# A nanobody at the loops and strands of a Prunus protein

A phenylalanine, its ring available on a strand and flanked by loops, marks the site studied here on a citrate-binding protein-like target from Prunus. The binder is a nanobody of 112 residues. All structures and all changes in binding are computed predictions, and none has been checked by experiment.

Target sequence: MINGPDSQIINSSYLLQGYNYSSGVWEFEAYGYVPYGTSSVCIMQVFGASAPHATTLMLRVYNGSLMYYTGPVLVPNIYDKWFKLNVIHDVDAAKLKVFIDGSLKLEADGRGGTSHAFKCGVYAQHNDSFYMESRWKHIQVLRK

Starting nanobody: EVQLVESGGGLVQAGGSLRLSCVASGIIIKNEELAWYRQPPGNERDWVATIYVEVLLYADSVKGRFTVSRDNAKNTLYLQMNSLEPEDTATYYCWDDLFRIWGQGTLVTVSS

The predicted pose of the binder on its target:
């Protein structure tokens, strides 16, 4: 659990202990921050899926754009500002919704699976990333 | 630029073995969801195996015969194929799910 106004997570996976889920409707809510210079990284994911996939959702940052995997772009420039992120995963309906600052930015199909976890942090996705950081606060996982 | 390059394909007799390689550039494979697919002649691409962090997944048709692995220092994905059957004849592709890119493919022909 990350407490207080700021936290830095660099080159690490953050697993919310005790929050693996297999059914129902679940929501990840947090404030995120990506400083300028952080690129080619995944900052948040929904782990777990049915074969052939290992993940159900990835939110990535490339040159300031927040993306669903490599597209579509959800927010063209998220650098240097706090944003509120809400990710709702309806496991049984196989649906996900992503909200940024209260606005719906993505509706995506789930990818099945019998165990899921929400994760946030930074995972380097490209060798030329010079600087990697994300900050997270007020992280909550809610069953709806 | 992200690129995936497959190699190691060839002609092999049924019951034989081959090891395929996929060299990645522009990505760090230990953090990527990577997969092998194959396309039999005249057919669609079929999923073979996926590796992501510690998760290994296999299609039912290859379980126990094929092993996916990676060498993080060489940024290379492998597919070890044992007990090959003529039905395994296909062009084999590596796939990066996170960047949604394919390699150029390597042909495996299994003769009876």
């Amino acid at each position: 659990m990350i407490n207080g106004p700021d936290s830095q997570i660099i080159n690490s996976s953050y697993l919310l202990q005790g929050y693996n889920y297999s059914s129902g409707v679940w929501e990840f809510e947090a404030y995120g921050y990506v400083p300028y210079g952080t690129s080619s990284v995944c900052i948040m994911q929904v782990f777990g899926a049915s074969a052939p996939h290992a993940t159900t959702l990835m939110l990535r940052v490339y040159n300031g754009s927040l993306m669903y995997y490599t597209g579509p772009v959800l927010v063209p420039n998220i650098y240097d500002k706090w944003f509120k992120l809400n990710v709702i995963h309806d496991v049984d309906a196989a649906k996900l919704k992503v909200f940024i600052d209260g606005s719906l930015k993505l509706e995506a199909d789930g990818r099945g699976g019998t165990s899921h976890a929400f994760k946030c942090g930074v995972y380097a996705q490209h060798n030329d990333s010079f600087y990697m950081e994300s900050r997270w606060k007020h992280i909550q996982v809610l069953r709806k | 630029e992200v690129q995936l390059v497959e190699s190691g394909g060839g002609l092999v007799q049924a019951g034989g073995s081959l090891r395929l390689s996929c060299v990645a550039s522009g990505i760090i494979i230990k953090n990527e969801e990577l997969a092998w697919y194959r396309q039999p002649p005249g057919n669609e691409r079929d999923w073979v195996a996926t590796i992501y962090v510690e998760v290994l997944l296999y299609a039912d048709s290859v379980k126990g015969r094929f092993t996916v692995s990676r060498d993080n220092a060489k940024n290379t994905l492998y597919l070890q194929m044992n007990s090959l059957e003529p039905e395994d004849t296909a062009t084999y592709y590596c796939w990066d799910d996170l960047f949604r890119i394919w390699g150029q493919g390597t042909l495996v022909t299994v003769s009876s």

Residues are numbered sequentially along each chain, not by an antibody scheme. The binder's CDR2 meets that phenylalanine, target Phe47, while CDR1 runs along target Ala124 to Asn127 and CDR3 lies near target Arg60 and Tyr69. Every edit is made in the binder, and each round builds on and is compared with the best design so far.

## The CDR1 edge and the CDR2 tyrosine

Round 1 tries p.Ile27Pro/p.Arg100Gly. Ile27 in CDR1 only grazes target Gln125, His126 and Asn127, and Arg100 in CDR3 brushes target Thr70. The modelled interface deteriorates, and the variant cannot be placed reliably. Such faint contacts explain little, though proline restricts a backbone and glycine loosens it, so either could disturb a loop.

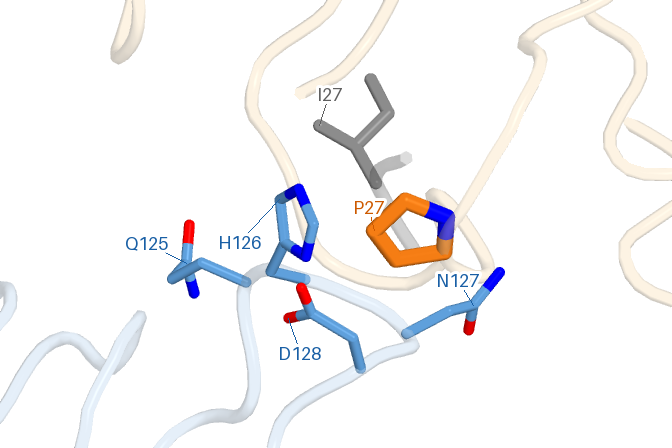
The edit p.Ile27Pro, laid onto the earlier pose near target Gln125 to Asp128, with the old side chain gray, the new one orange and target residues blue. Only one of the repeated predictions is pictured each time, with dashes for its possible hydrogen bonds; a bond that most other predictions lack is treated as absent in the text.

Round 2 combines p.Glu32Leu/p.Tyr52Val. Glu32 in CDR1 hardly reaches target Gln125, whereas Tyr52 in CDR2 hydrogen-bonds to target Gln45 and rests against Phe47, Ala54, Thr55 and Met58. The modelled interface deteriorates sharply, with no dependable pose. Valine lacks both the reach and the hydroxyl of tyrosine, making it the likelier cause, but the edits are not separated.

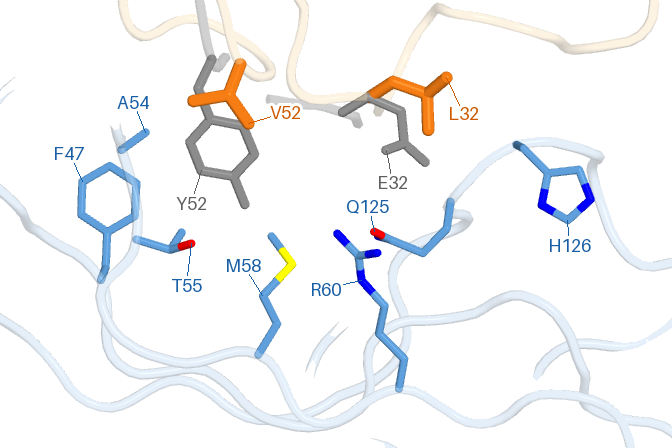
The edits p.Glu32Leu/p.Tyr52Val, with target Phe47, Met58, Arg60 and Gln125 among the residues drawn.

In round 3, p.Gly26Asn/p.Ile27Asn alters neighbouring CDR1 residues that skim target Gln125 to Asn127. This pair makes the modelled interface deteriorate and leaves the pose uncertain. Ile27 has been replaced in both round 1 and this round, so it may support the loop's shape, although neither isolates it.

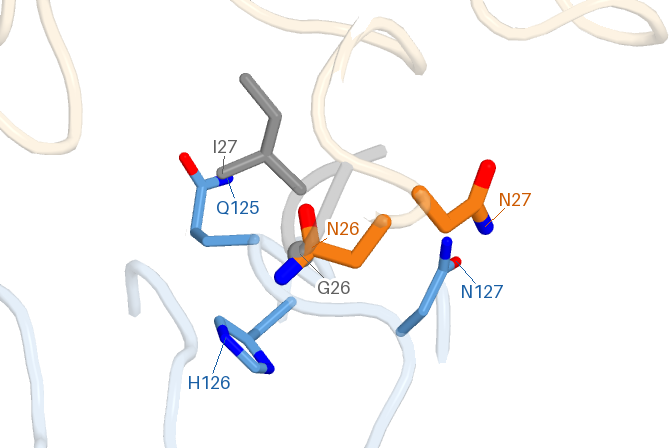
The edits p.Gly26Asn/p.Ile27Asn, laid onto the earlier pose beside target Gln125, His126 and Asn127.

Round 4 makes p.Tyr52Leu alone, replacing the side chain that bonds to target Gln45 and lies against Phe47 and Met58. The modelled interface deteriorates, and no trustworthy pose emerges. Leucine is hydrophobic, but it offers neither a flat ring nor a hydrogen-bonding group, and this site probably needs at least one of them.

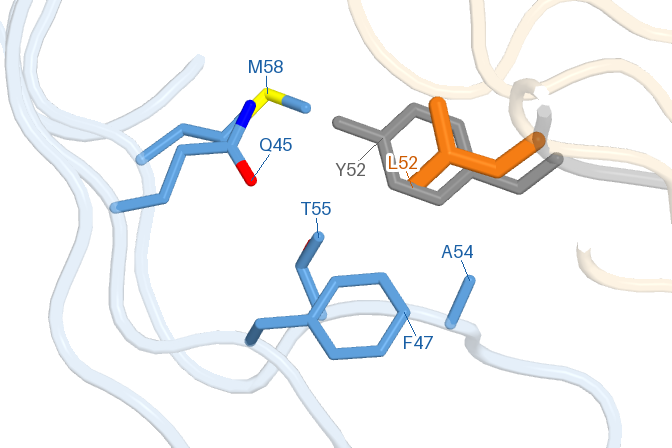
The edit p.Tyr52Leu among target Gln45, Phe47, Ala54, Thr55 and Met58.

## CDR3 and the loop around target His126

Round 5 introduces p.Arg100Thr where the CDR3 arginine just brushes target Thr70. The modelled interface is essentially unchanged, so the starting nanobody remains the best design so far. Thr100 settles against target Thr70 without evident benefit, suggesting that the arginine's charge and length matter little.

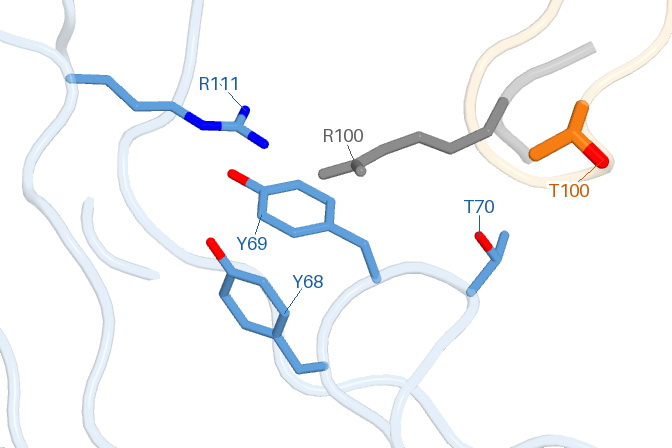
The edit p.Arg100Thr near target Tyr68, Tyr69, Thr70 and Arg111.

Round 6 tests p.Gly26Leu/p.Asp97Leu. Gly26 sits at the fringe of target Gln125 to Asn127, and Asp97 in CDR3 forms a salt bridge with target Arg111. The modelled interface improves, and both edits are carried forward. Leu26 lies against target His126, and its backbone hydrogen-bonds to His126 and to the backbone of Asn127. Leu97 gives up the salt bridge to rest on target Pro52 and His53. Binder Thr50 and Val53 also gain packing, on target Pro52 and Tyr123 respectively. An exposed salt bridge competes with water, so covering ring surfaces may be worth more, but neither leucine can be credited alone.

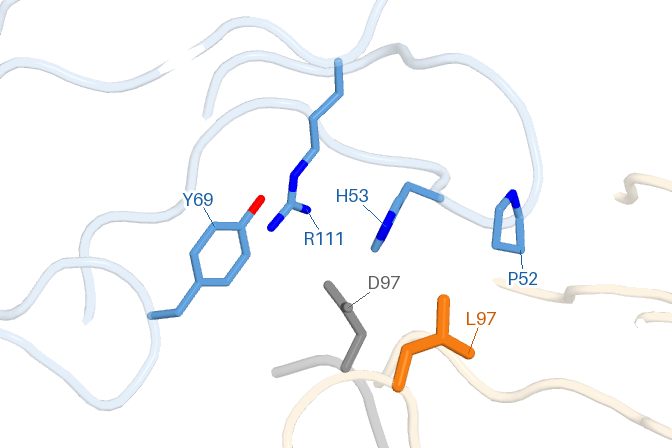
The edit p.Asp97Leu with target Pro52, His53, Tyr69 and Arg111.

Round 7 applies p.Leu26Asn to the leucine now holding target His126 and Asn127. The modelled interface stays about level, and Leu26 is retained. Asn26 makes only glancing contact with target His126, and binder Val53 leaves target Tyr123. Since these losses cost so little, the previous gain may owe more to Leu97, or simply to the removal of glycine.

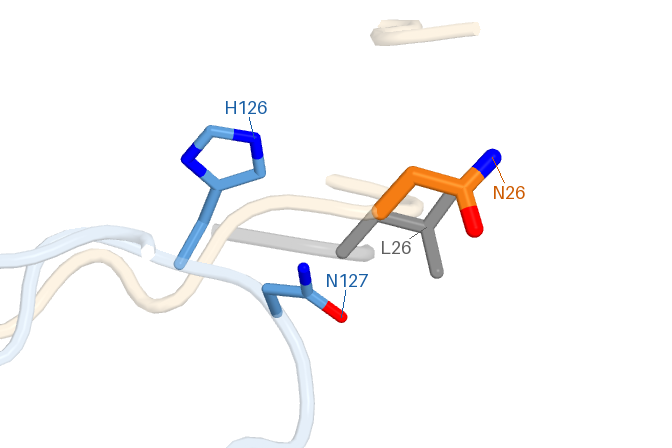
The edit p.Leu26Asn beside target His126 and Asn127.

Round 8 brings p.Ile28Pro to a CDR1 residue nestled against target Ala124, His126 and Asn127. Here the modelled interface deteriorates. Pro28 touches target Gln125 and His126 instead, while binder Leu26 loses its backbone bond to target Asn127 and binder Leu97 leaves target Pro52. Proline's rigid ring and missing amide hydrogen probably fit poorly where the chains meet backbone to backbone.

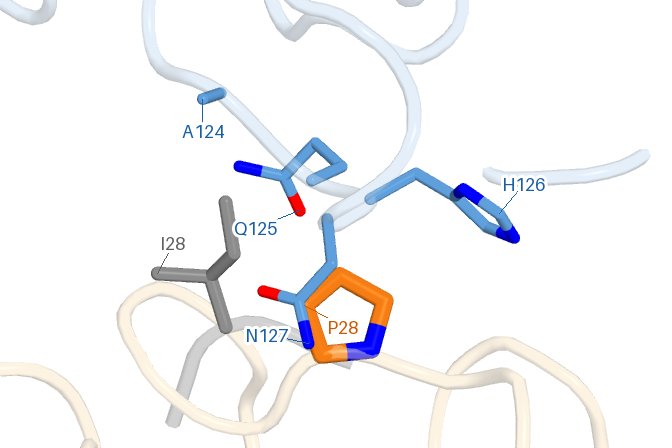
The edit p.Ile28Pro against target Ala124, Gln125, His126 and Asn127.

## The surface from target Gln45 to Met58

Round 9 makes p.Leu57Arg in CDR2, where leucine leans on target Ala51. A large deterioration of the modelled interface follows, and the pose becomes unreliable. A long, charged side chain seems ill suited to this small nonpolar contact.

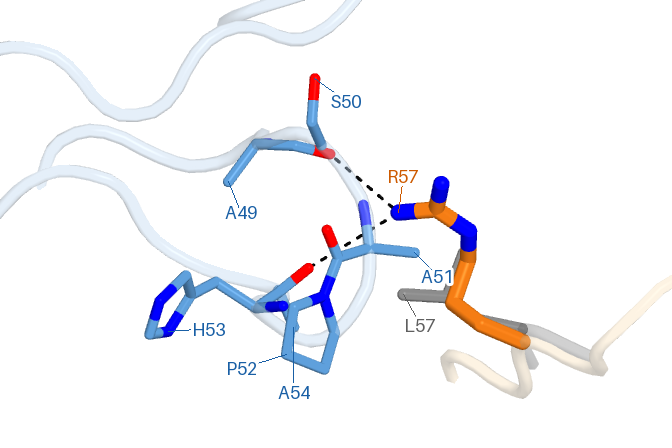
The edit p.Leu57Arg alongside target Ala49 to Ala54.

Round 10 pairs p.Glu33Arg/p.Thr50Ser. Glu33 in CDR1 lies against target Ala54 and Thr55, hydrogen-bonding to both backbones and to the threonine side chain. Thr50 in CDR2 rests on target Pro52 and bonds to its backbone. The modelled interface deteriorates severely, with no credible pose. Arginine donates hydrogen bonds where glutamate accepts them, which could break this network. Serine keeps a hydroxyl but loses a methyl group, and may contribute too.

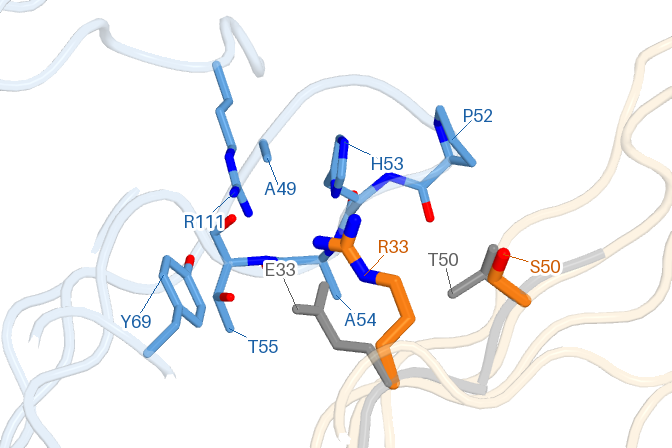
The edits p.Glu33Arg/p.Thr50Ser, laid onto the earlier pose near target Pro52, His53, Ala54 and Thr55.

Round 11 tries p.Tyr52Phe, removing only the hydroxyl from the residue that bonds to target Gln45 and contacts Phe47, Ala54, Thr55 and Met58. The modelled interface deteriorates greatly, and the binder has no settled placement. The ring alone is not enough, so the bond to Gln45 is probably central. Valine and leucine also lacked the hydroxyl, although the contacts do not explain leucine's milder setback.

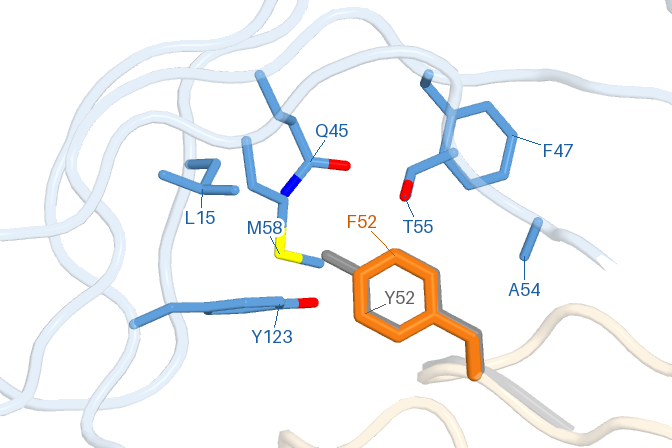
The edit p.Tyr52Phe, with target Gln45, Phe47, Met58 and Tyr123 among the residues drawn.

## Around target Gln125 and Ala51

Round 12 makes p.Lys30Arg at a CDR1 position with no lasting target contact. The modelled interface improves, and the edit joins the best design so far. Arg30 lies along target Ala124 and Gln125 and forms a salt bridge with Asp128. Binder Asn31 and Glu32 gain hydrogen bonds to the backbones of target Ala124 and His126, respectively, while Leu26 and Ile28 lose some contacts. Arginine's broad guanidinium group may help reseat the loop.

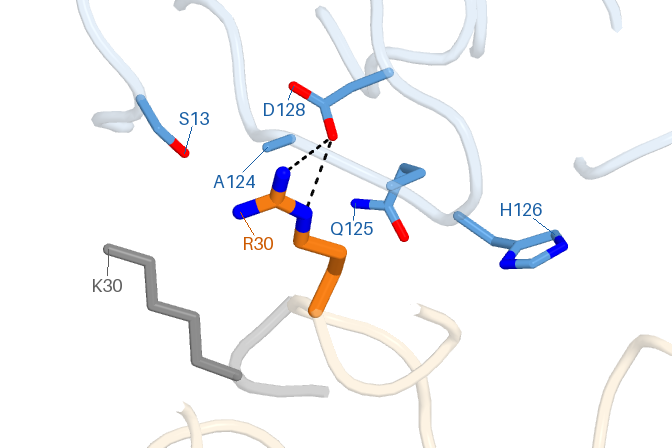
The edit p.Lys30Arg near target Ser13, Ala124, Gln125, His126 and Asp128.

Round 13 applies p.Leu57Arg to this updated design, in which Leu57 only skims target Ala51 to Ala54. Once again the modelled interface deteriorates sharply. Arg57 touches target Ala51 and hydrogen-bonds to the backbones of Ala49 and His53, but binder Arg30 loses its packing and salt bridge. Despite small gains elsewhere, accommodating a bulky charge appears to cost more than the new bonds repay.

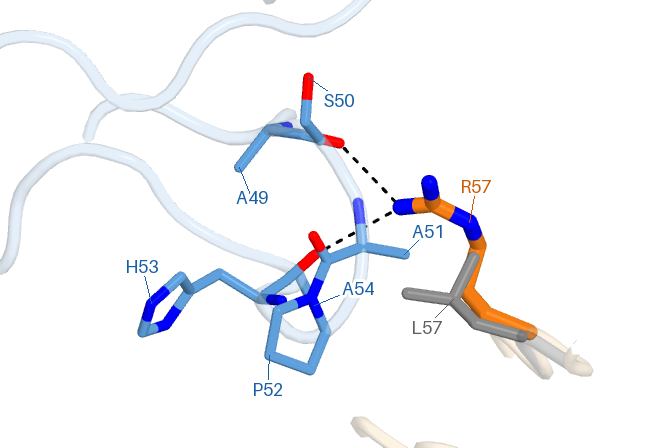
The edit p.Leu57Arg with target Ala49, Ser50, Ala51, Pro52, His53 and Ala54.

Round 14 introduces p.Glu32His. By now Glu32 forms a salt bridge with target Arg60, touches Gln125 and His126, and bonds to the His126 backbone. The modelled interface improves greatly, and His32 is kept. It rests on target Gln125 and hydrogen-bonds to that residue's backbone. Binder Leu26 regains its hold on target His126 and Asn127, while Arg30's contacts disappear. A compact polar ring may fit this loop better, and avoids the cost of stripping water from a carboxylate.

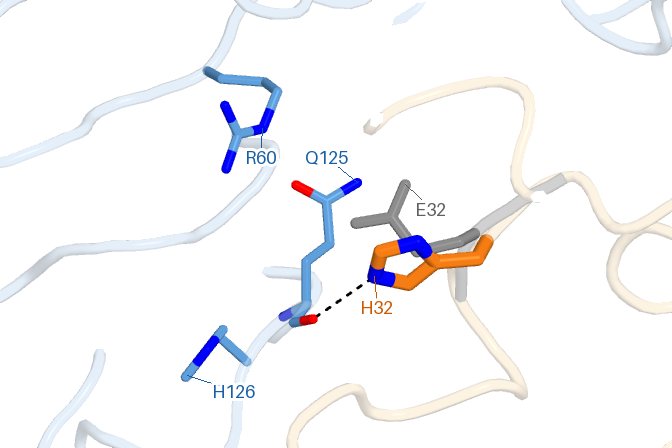
The edit p.Glu32His near target Arg60, Gln125 and His126.

Round 15 tests p.Ile28Val. Ile28 now contacts target Ala124, Gln125 and His126 and shares a backbone hydrogen bond with Gln125. The modelled interface holds steady, so isoleucine stays. Val28 preserves all these contacts, suggesting that a branched side chain on an ordinary backbone suffices.

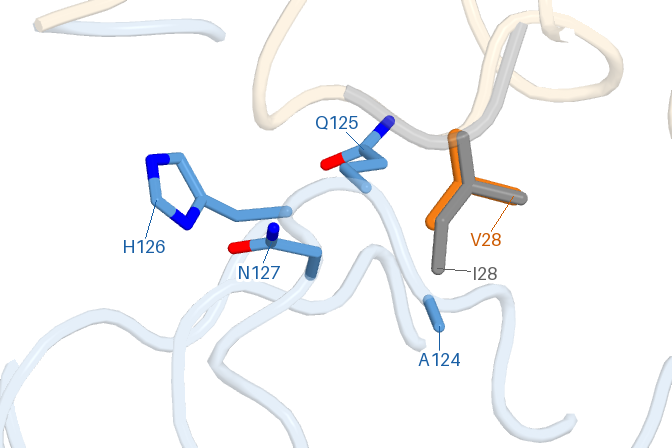
The edit p.Ile28Val beside target Ala124 to Asn127.

## What the target asks of a binder

The best design overall comes from round 14 and carries p.Gly26Leu/p.Lys30Arg/p.Glu32His/p.Asp97Leu. Its modelled interface is greatly improved over the start, and its pose is predicted with confidence.

Final nanobody: EVQLVESGGGLVQAGGSLRLSCVASLIIIRNHELAWYRQPPGNERDWVATIYVEVLLYADSVKGRFTVSRDNAKNTLYLQMNSLEPEDTATYYCWDLLFRIWGQGTLVTVSS

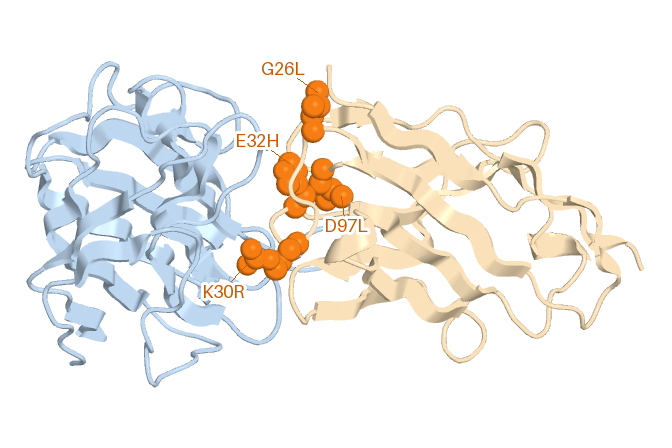
The whole final complex, with the target pale blue, the binder pale orange and the side chains that differ from the start as orange spheres.

The predictions favor tyrosine at binder position 52, with its hydroxyl at target Gln45 and its ring against Phe47 and Met58. Nearby, they favor keeping the binder's Glu33 and Thr50, tested only together, as hydrogen-bonding partners for target Pro52, Ala54 and Thr55. The binder's Trp47, Leu57 and Leu97 provide nonpolar cover for target Ala51 to His53.

Along target Ala124 to Asn127, the models favor backbone hydrogen bonds from a closely fitting CDR1, with histidine at 32, isoleucine or valine at 28, and the untested Asn31 in place. Arginine at 30 helps when introduced, although its contacts do not persist. Positions 26 and 100 appear more tolerant.

The predictions weigh against losing the Tyr52 hydroxyl, placing arginine at 57 or proline at 28 and, less certainly, replacing Ile27 or reversing the charge at 33. Salt bridges need not be preserved for their own sake, since those to target Arg111, Arg60 and Asp128 all vanish in rounds where the modelled interface improves.